# Mutating a nanobody against a bacterial DUF3168 protein

Our target was a bacterial DUF3168 domain-containing protein: MMAALEAARDALALCPTLVAAAAATPPRGSCHIGLEANISPASYPLVRLVPSRITPGKPYSGRTAETMIYFGMPTTLSQGLENVYSDLLELEGEILAVLKTLQGRYVETITDEDRLDAYKLMVIRCDLRV

Our starting binder was this nanobody, numbered sequentially along its chain: QVQLQESGGGLVQAGGSLRLSCAASGSISSIASMGWYRQAPGKQRELLASITRDGLTFYADSVKDRFTISRDNAKNTVYLQINSLKPEDTAVYYCNSLVYPSDYDQYYYWGQGTQVTVSS

Predicted structure:
């Protein structure tokens, strides 16, 4: 259960976008379980693993958790808005590759409508084995 | 703090094999995963393989049939077996560890690298 979420977090943290950001000066980016209320700009590129629904019914059989994977990129004047979405879709692809390795089930990707000038977020809905 | 030391690189003929080693020391209980990357001159550093604490492995598509990552928990060491080497595998190979010391902190640690040179 928590060990499975930690294993998923650890695998998501290996996304090339996150590893590259961690090598920057100063280091940037983050990958954690949970979504905090105040996300600092240095946390981007961002991945957050959030269990959204754990029910004893159909998902309970087979030990799965409905999960939201929030991911986001910072915006910059030098990149432009189209480049931010290109970066987001690249990160999405990296996350989907990890999800496949975890034998998780992808459901959909949606835009988080909480739009700020400094960053953009998207959310993957999926099912993880727990 | 985690320190990583790579070894096992060198000169090898095309078609040959090497086993790279990465020994971790320091605050190793917080290591979530370890992995191998490489960087050839003029190219970006690329992920080759990684292994999580619970043994889940990841491989880049370009190498998954030729490279194998493994771990010896007693020695806190990960290995990369690299087989059927080609001249385009020539690069500096880096070990990396991902560490979560708390719910709010994460760190990536890198070794200094070991050179692999494949001659035709």
């Amino acid at each position: 259960m928590m060990a499975a979420l930690e294993a998923a977090r650890d695998a998501l943290a290996l996304c090339p976008t996150l590893v590259a950001a961690a090598a920057a000066t100063p280091p940037r980016g983050s990958c954690h379980i949970g979504l905090e209320a105040n996300i600092s700009p240095a946390s981007y590129p961002l991945v957050r693993l959030v269990p959204s629904r754990i029910t004893p019914g159909k998902p309970y059989s087979g030990r799965t958790a409905e999960t939201m994977i929030y991911f986001g990129m910072p915006t910059t004047l030098s990149q432009g808005l189209e480049n931010v979405y290109s970066d987001l879709l690249e990160l999405e692809g990296e996350i989907l590759a990890v999800l496949k390795t975890l034998q998780g089930r992808y459901v959909e990707t949606i835009t988080d409508e909480d739009r700020l000038d400094a960053y953009k977020l998207m959310v993957i809905r999926c099912d993880l084995r727990v | 703090q985690v320190q990583l030391q790579e070894s096992g690189g060198g000169l090898v003929q095309a078609g040959g094999s090497l086993r790279l080693s990465c020994a971790a020391s320091g605050s190793i209980s917080s290591i979530a995963s370890m992995g191998w990357y490489r960087q050839a001159p003029g190219k970006q550093r690329e992920l080759l393989a990684s292994i999580t604490r619970d043994g889940l492995t990841f491989y880049a598509d370009s190498v998954k049939d030729r490279f194998t990552i493994s771990r010896d928990n007693a020695k806190n060491t990960v290995y990369l077996q690299i087989n059927s080497l080609k001249p385009e595998d020539t690069a500096v190979y880096y070990c990396n560890s991902l560490v979560y010391p708390s719910d709010y902190d994460q760190y990536y640690y890198w070794g200094q690298g070991t050179q692999v040179t494949v001659s035709s």

Every structure and binding outcome here was predicted by computer, and none was measured in an assay.

## Tyr100Val

We began in the binder's CDR3 loop, where Tyr100Val sharply decreased the predicted affinity. Tyr100 had rested against the target's Arg9, Cys31 and His32 and hydrogen-bonded to the Cys31 backbone, bridging a helix and a strand. With valine, no reliable binding arrangement emerged. Presumably this short, nonpolar side chain could replace neither the ring's reach nor its hydrogen bond.

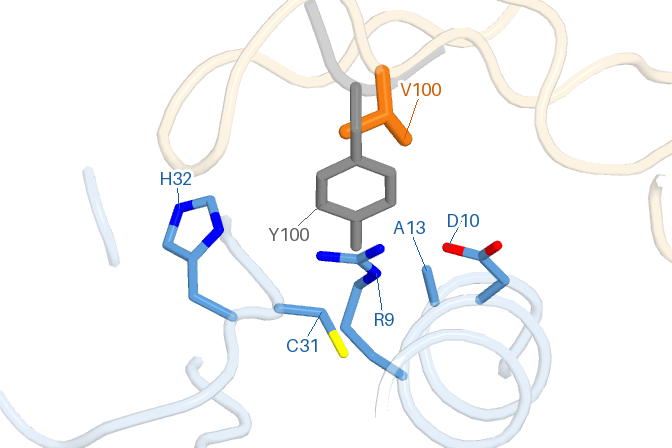
Tyr100Val is shown with the old side chain in gray, the new one in orange, and target residues including Arg9, Cys31 and His32 in blue. The close-ups each come from a single predicted structure, whose polar contacts are dashed; the text counts only contacts that most of the models share.

## Asp103Tyr/Tyr104Leu

Relative to the baseline, Asp103Tyr/Tyr104Leu made a roughly equivalent binder in the prediction, and it was not kept. The binder's Asp103 had used its backbone to hydrogen-bond to target His32. Tyr103 instead lay against target Ile33 and bonded to that residue's backbone, while position 104 only grazed His32 before and after. One set of contacts seemed to have been traded for another of similar worth.

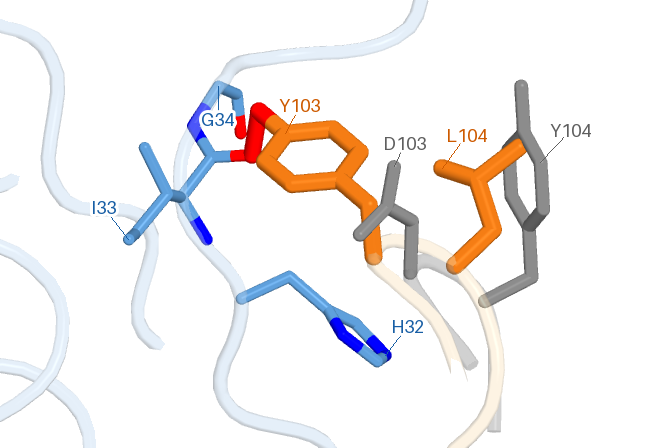
Asp103Tyr/Tyr104Leu is shown beside target His32, Ile33 and Gly34.

## Ser33Pro

Against the baseline, Ser33Pro lost heavily on predicted affinity. This CDR1 serine had only brushed the target's Leu14, yet the proline variant could not be placed with confidence. So light a contact hardly explained the loss. Proline restricts the backbone and removes an amide hydrogen, so it may have distorted the loop.

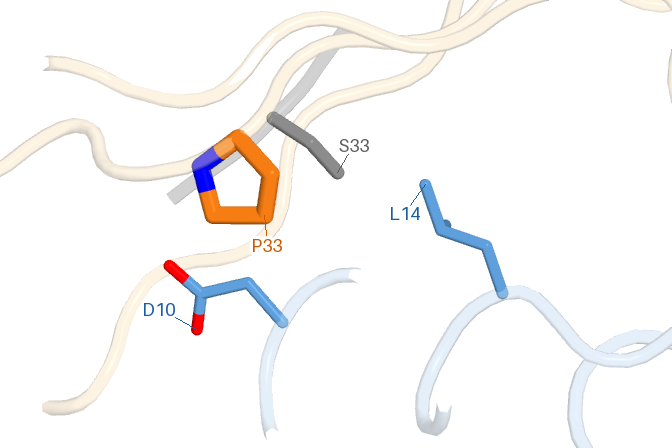
Ser33Pro is shown near target Asp10 and Leu14.

## Gln106Thr

Now consider Gln106Thr, which worsened the modelled binding. In CDR3, Gln106 had leaned on target Ser30 and hydrogen-bonded to the backbone of Cys31. The variant's position on the target was uncertain. Threonine can form hydrogen bonds too, but it was probably too short to reach that strand.

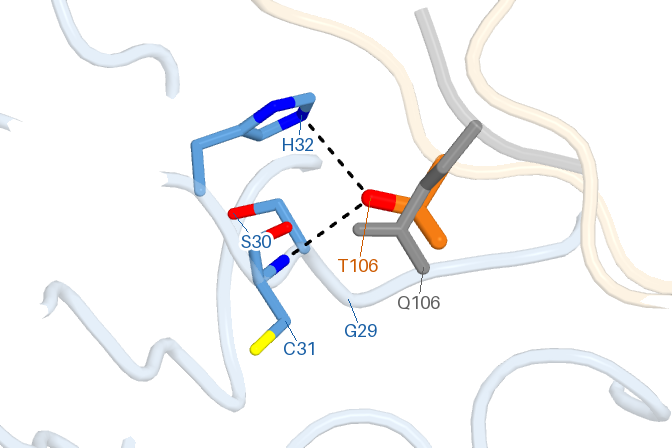
Gln106Thr is shown with target Gly29, Ser30, Cys31 and His32.

## Leu98Trp

The Leu98Trp variant was predicted to bind far less strongly. Leu98, in the binder's CDR3, had sat against Asp10 and Ala13 on a target helix. Tryptophan gave no well-defined complex, perhaps because its rigid double ring needed more room than the helix left it.

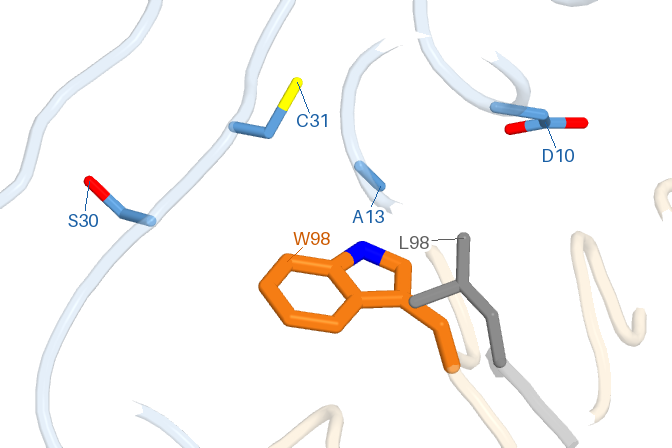
Leu98Trp is shown with target Asp10, Ala13, Ser30 and Cys31.

## Ala32Tyr/Asp103Leu

Together, the Ala32Tyr/Asp103Leu mutations greatly decreased the computed affinity. The binder's Ala32 had nestled against target Asp10, and its Asp103 backbone had bonded to target His32. The new contacts could not be trusted. A tyrosine in place of a small alanine might have crowded the helix, but with both positions changed, we could not assign the loss to either.

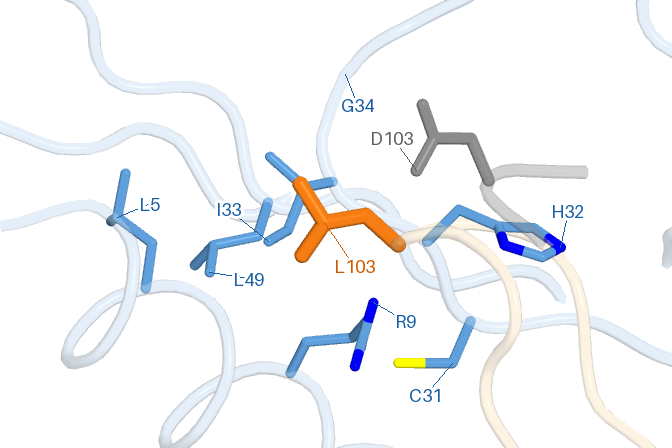
Asp103Leu is shown with the variant laid onto the baseline's pose, near target Arg9, Cys31, His32 and Ile33.

## Tyr100Leu

Relative to the baseline, Tyr100Leu made a far poorer binder in the model. The tyrosine's contacts with target Arg9, Cys31 and His32 gave way to an unresolved interface. Leucine is larger than valine, yet it also fared badly, suggesting that hydrophobic bulk could not substitute for a flat ring with a hydroxyl reaching the Cys31 backbone.

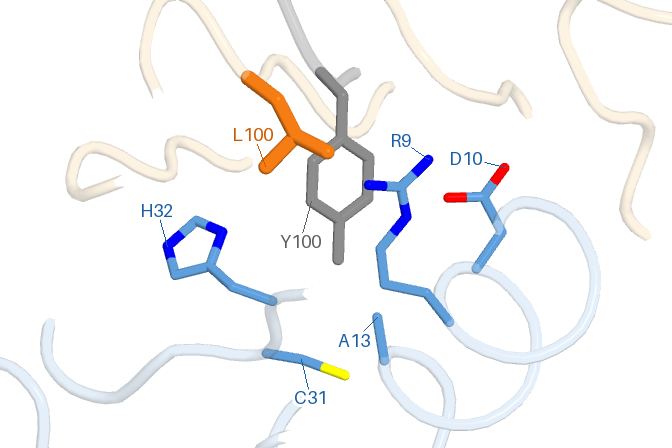
Tyr100Leu is shown among target Arg9, Asp10, Ala13, Cys31 and His32.

## Ser50Tyr

Ser50Tyr lost to the baseline by a wide margin on computed affinity. The CDR2 serine had been just within reach of target Leu14, and the tyrosine variant found no convincing fit. You might read a faint contact as spare room, but here there may have been too little for an aromatic ring.

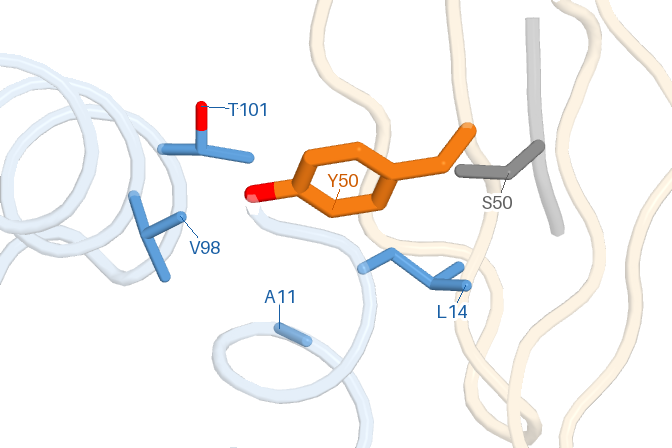
Ser50Tyr is shown with target Ala11, Leu14, Val98 and Thr101.

## Tyr108Val

Next, take Tyr108Val, which made the predicted binding much worse. In CDR3, Tyr108 had hydrogen-bonded to the backbone of target Ala13 and lain against Val19 and Ala22. The variant had no dependable placement. Valine lacks both the hydroxyl and the reach, and in this sequence apparently nothing made up for them.

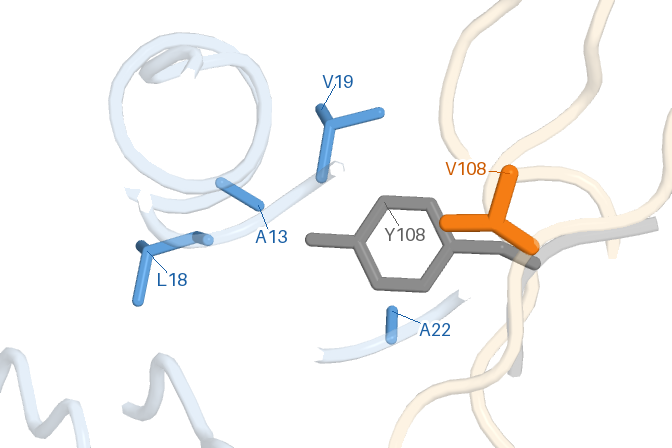
Tyr108Val is shown with target Ala13, Leu18, Val19 and Ala22.

## Ala32Asn

The Ala32Asn variant was expected to bind less strongly. Alanine had fitted against target Asp10, whereas asparagine left the complex poorly defined. Taken with the earlier variant containing tyrosine here, this suggested a tight spot in CDR1 that suited a small side chain.

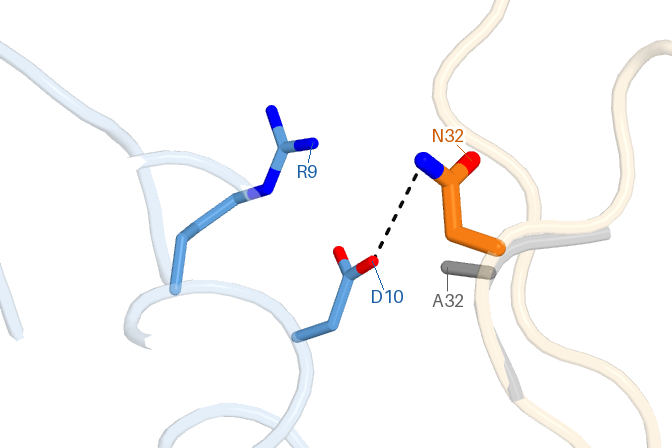
Ala32Asn is shown next to target Arg9 and Asp10.

## Asp103Leu/Tyr108Val

Within the binder, Asp103Leu/Tyr108Val increased the predicted affinity, and this variant became the baseline. Position 103 gave up its backbone hydrogen bond to target His32, and the leucine only skimmed Met2, His32 and Ile33. Position 108 lost its bond to target Ala13 and its contact with Val19, keeping a light touch on Ala22. Meanwhile, the nanobody shifted. Its framework Trp110 gained contact with target Ala23, and its Arg53 came near target Arg9, a potentially repulsive pairing of positive charges.

Remember that Tyr108Val alone had done very badly. Adding Asp103Leu more than reversed that loss, perhaps by favoring a different seating of the nanobody, although the local contacts did not explain the gain. Asp103Leu was never tried alone, so its benefit was seen only alongside Val108.

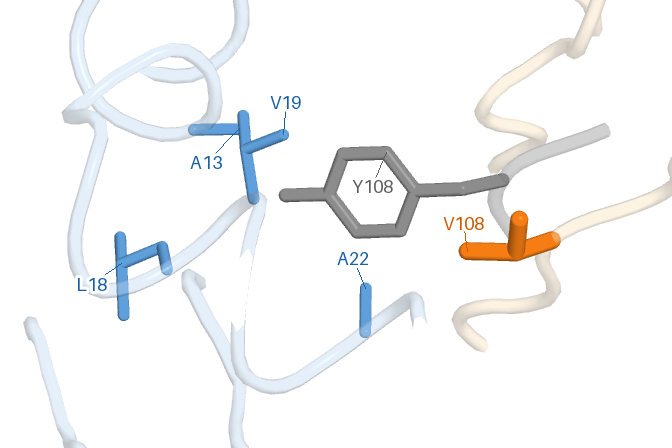
The Tyr108Val mutation of this pair is shown with target Ala13, Leu18, Val19 and Ala22.

## Asp105Tyr

Relative to the new baseline, Asp105Tyr gave a much poorer predicted binder. Asp105, in CDR3, had made only glancing contact with target His32, and the variant could not be positioned reliably. The contacts left this unexplained, though the loop's shape may have depended on a small or charged residue.

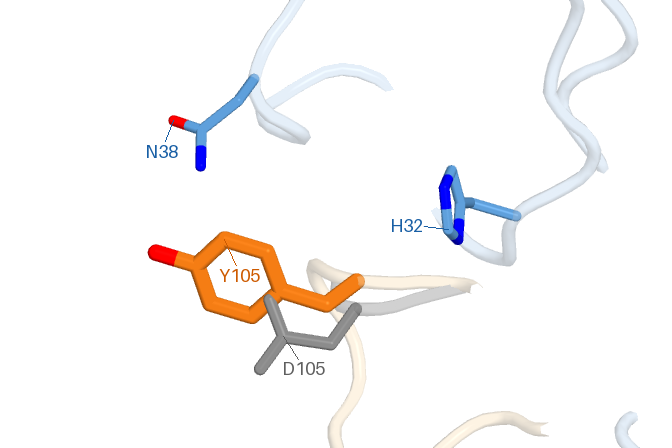
Asp105Tyr is shown near target His32 and Asn38.

## Leu56Glu

Against the baseline, Leu56Glu lost badly on modelled affinity. The CDR2 leucine had pressed against target Thr101, and glutamate yielded no clear binding mode. A charged group is costly to pull out of water, which probably made it a poor match for this largely nonpolar patch.

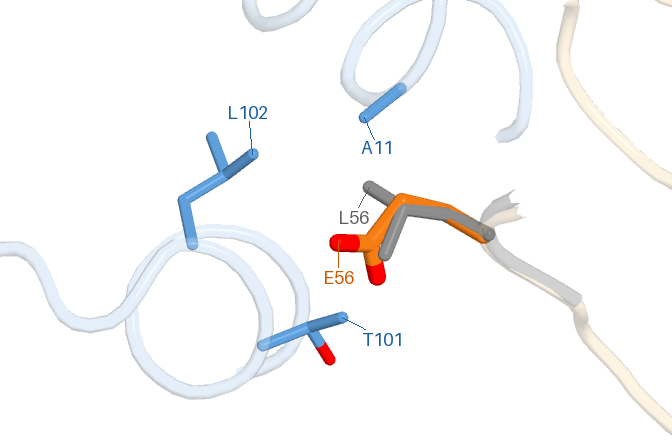
Leu56Glu is shown with the variant laid onto the baseline's pose, beside target Ala11, Thr101 and Leu102.

## Thr52Asn/Tyr100Phe

Consider Thr52Asn/Tyr100Phe, which severely weakened the computed binding. The binder's Thr52 had lightly touched target Asp10, Ala11 and Leu14, while its Tyr100 had still met Arg9, Cys31 and His32. The variant's interface was too uncertain to read. Phenylalanine keeps the ring but lacks the hydroxyl, so losing the bond to Cys31 was a plausible cause, though Thr52Asn could also have been responsible.

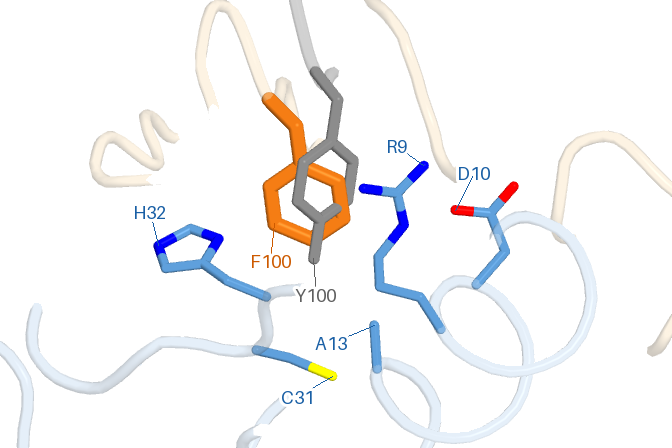
Tyr100Phe is shown with target Arg9, Asp10, Ala13, Cys31 and His32.

## Pro101Arg

The Pro101Arg variant was predicted to bind much more weakly. The binder's Pro101 had made no consistent contact with the target, and arginine produced no credible complex, so contacts offered no explanation. Proline's rigidity may have held CDR3 in a shape that presented the neighboring Tyr100.

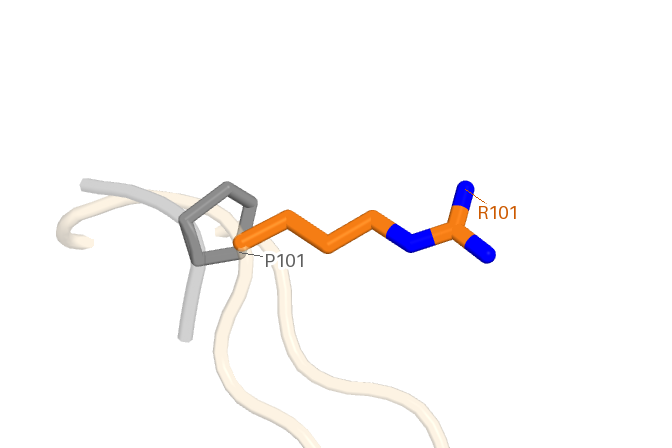
Pro101Arg is shown with no target residue close enough to be drawn.

## Phe58Met

In CDR2, Phe58Met increased the computed affinity and was carried forward. Phenylalanine had covered target Ala11, Leu14 and Val98, whereas methionine kept only Leu14. Its neighbors adjusted: the binder's Thr52 settled against Leu14 and its Leu56 against Ala11, while its Ser33 lost contact with Leu14. A flexible, still hydrophobic side chain may have let the loop fit the helix better.

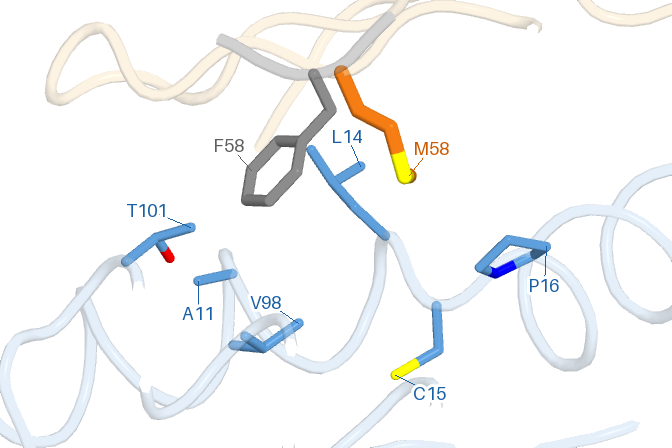
Phe58Met is shown with target residues including Ala11, Leu14, Val98 and Thr101.

## Leu56Tyr

Relative to that baseline, Leu56Tyr made a better binder in the prediction, and it too was kept. Leucine had rested on target Ala11, and tyrosine spread across Ala11, Leu14 and Thr101. The binder's Asp54 also gained contact with target Ala7, and its Leu103 formed a backbone hydrogen bond to target His32. Unlike glutamate, tyrosine offered a broad, uncharged face, which probably suited this helical surface.

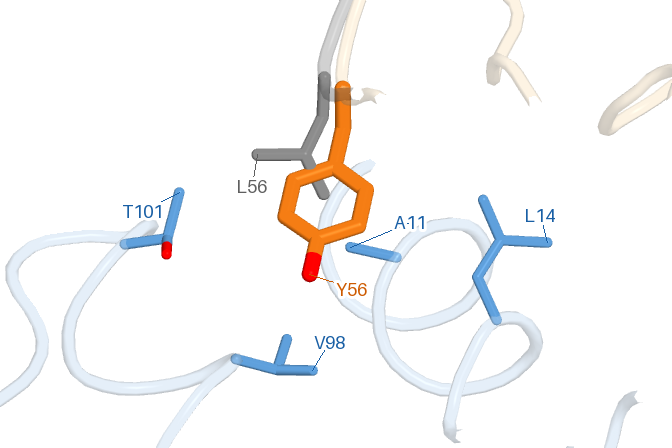
Leu56Tyr is shown with target Ala11, Leu14, Val98 and Thr101.

## Tyr100Lys/Asp105Thr

Tyr100Lys/Asp105Thr fell far behind the baseline on predicted affinity. The binder's Tyr100 had retained its contacts with target Arg9, Cys31 and His32, including the Cys31 hydrogen bond, and its Asp105 had grazed His32. No trustworthy arrangement remained. Lysine removed the ring and may have repelled Arg9, but we could not separate its effect from that of Asp105Thr.

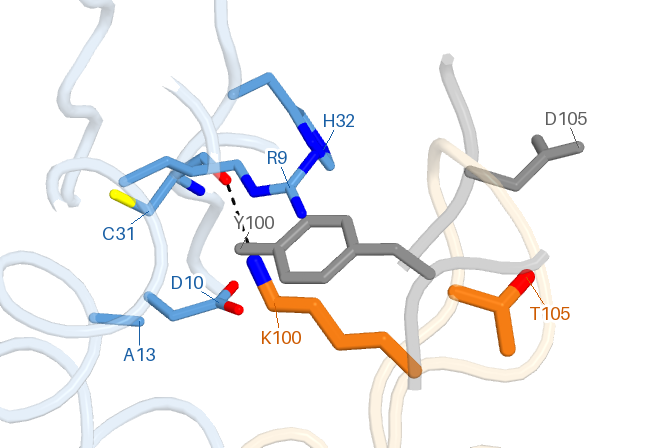
Tyr100Lys/Asp105Thr is shown with target Arg9, Asp10, Ala13, Cys31 and His32.

## Leu56Tyr/Phe58Met/Asp103Leu/Tyr108Val

The best design overall carried Leu56Tyr/Phe58Met/Asp103Leu/Tyr108Val. It was predicted to bind far better than the starting nanobody, with a confidently modelled interface.

Its sequence was: QVQLQESGGGLVQAGGSLRLSCAASGSISSIASMGWYRQAPGKQRELLASITRDGYTMYADSVKDRFTISRDNAKNTVYLQINSLKPEDTAVYYCNSLVYPSLYDQYVYWGQGTQVTVSS

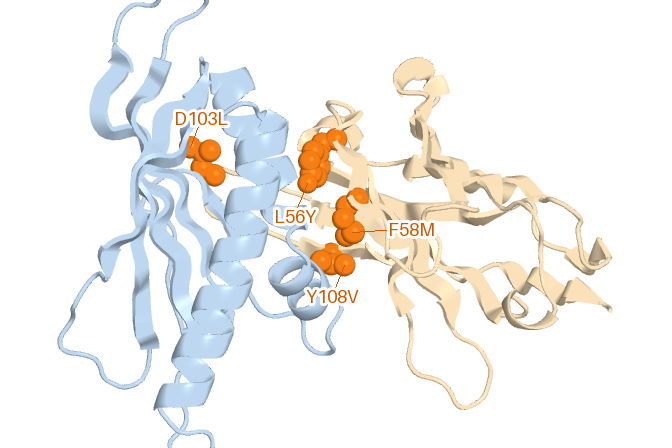
The whole final complex is shown with the target in pale blue, the binder in pale orange, and the side chains that differ from the start as orange spheres.

So what did this target want from a binder? Along its strand, the predictions favored hydrogen bonds from CDR3: Tyr100 and the long, polar Gln106 reached the Cys31 backbone, and the backbone of Leu103 bonded to His32. Every variant that replaced Tyr100 fared far worse.

On the helical patch around target Ala11, Leu14 and Thr101, they favored a broad aromatic residue at binder position 56 and a flexible hydrophobic one at 58, with the small Ser50 and Thr52 alongside. Target Val19, Ala22 and Ala23 were covered by the binder's Val108 and its framework residues Tyr37, Leu47 and Trp110, while its Arg45 bonded to the Ala23 backbone. Those framework positions were never varied, and valine at 108 was favored only together with leucine at 103.

The predictions argued against larger side chains at binder positions 32, 50 and 98, a negative charge at 56, and a shorter side chain at 106. They also disfavored introducing proline at 33, replacing Pro101 with arginine, or putting tyrosine at 105. Those positions made little or no contact with the target when they were mutated, but they may have shaped the loops that carried the interface.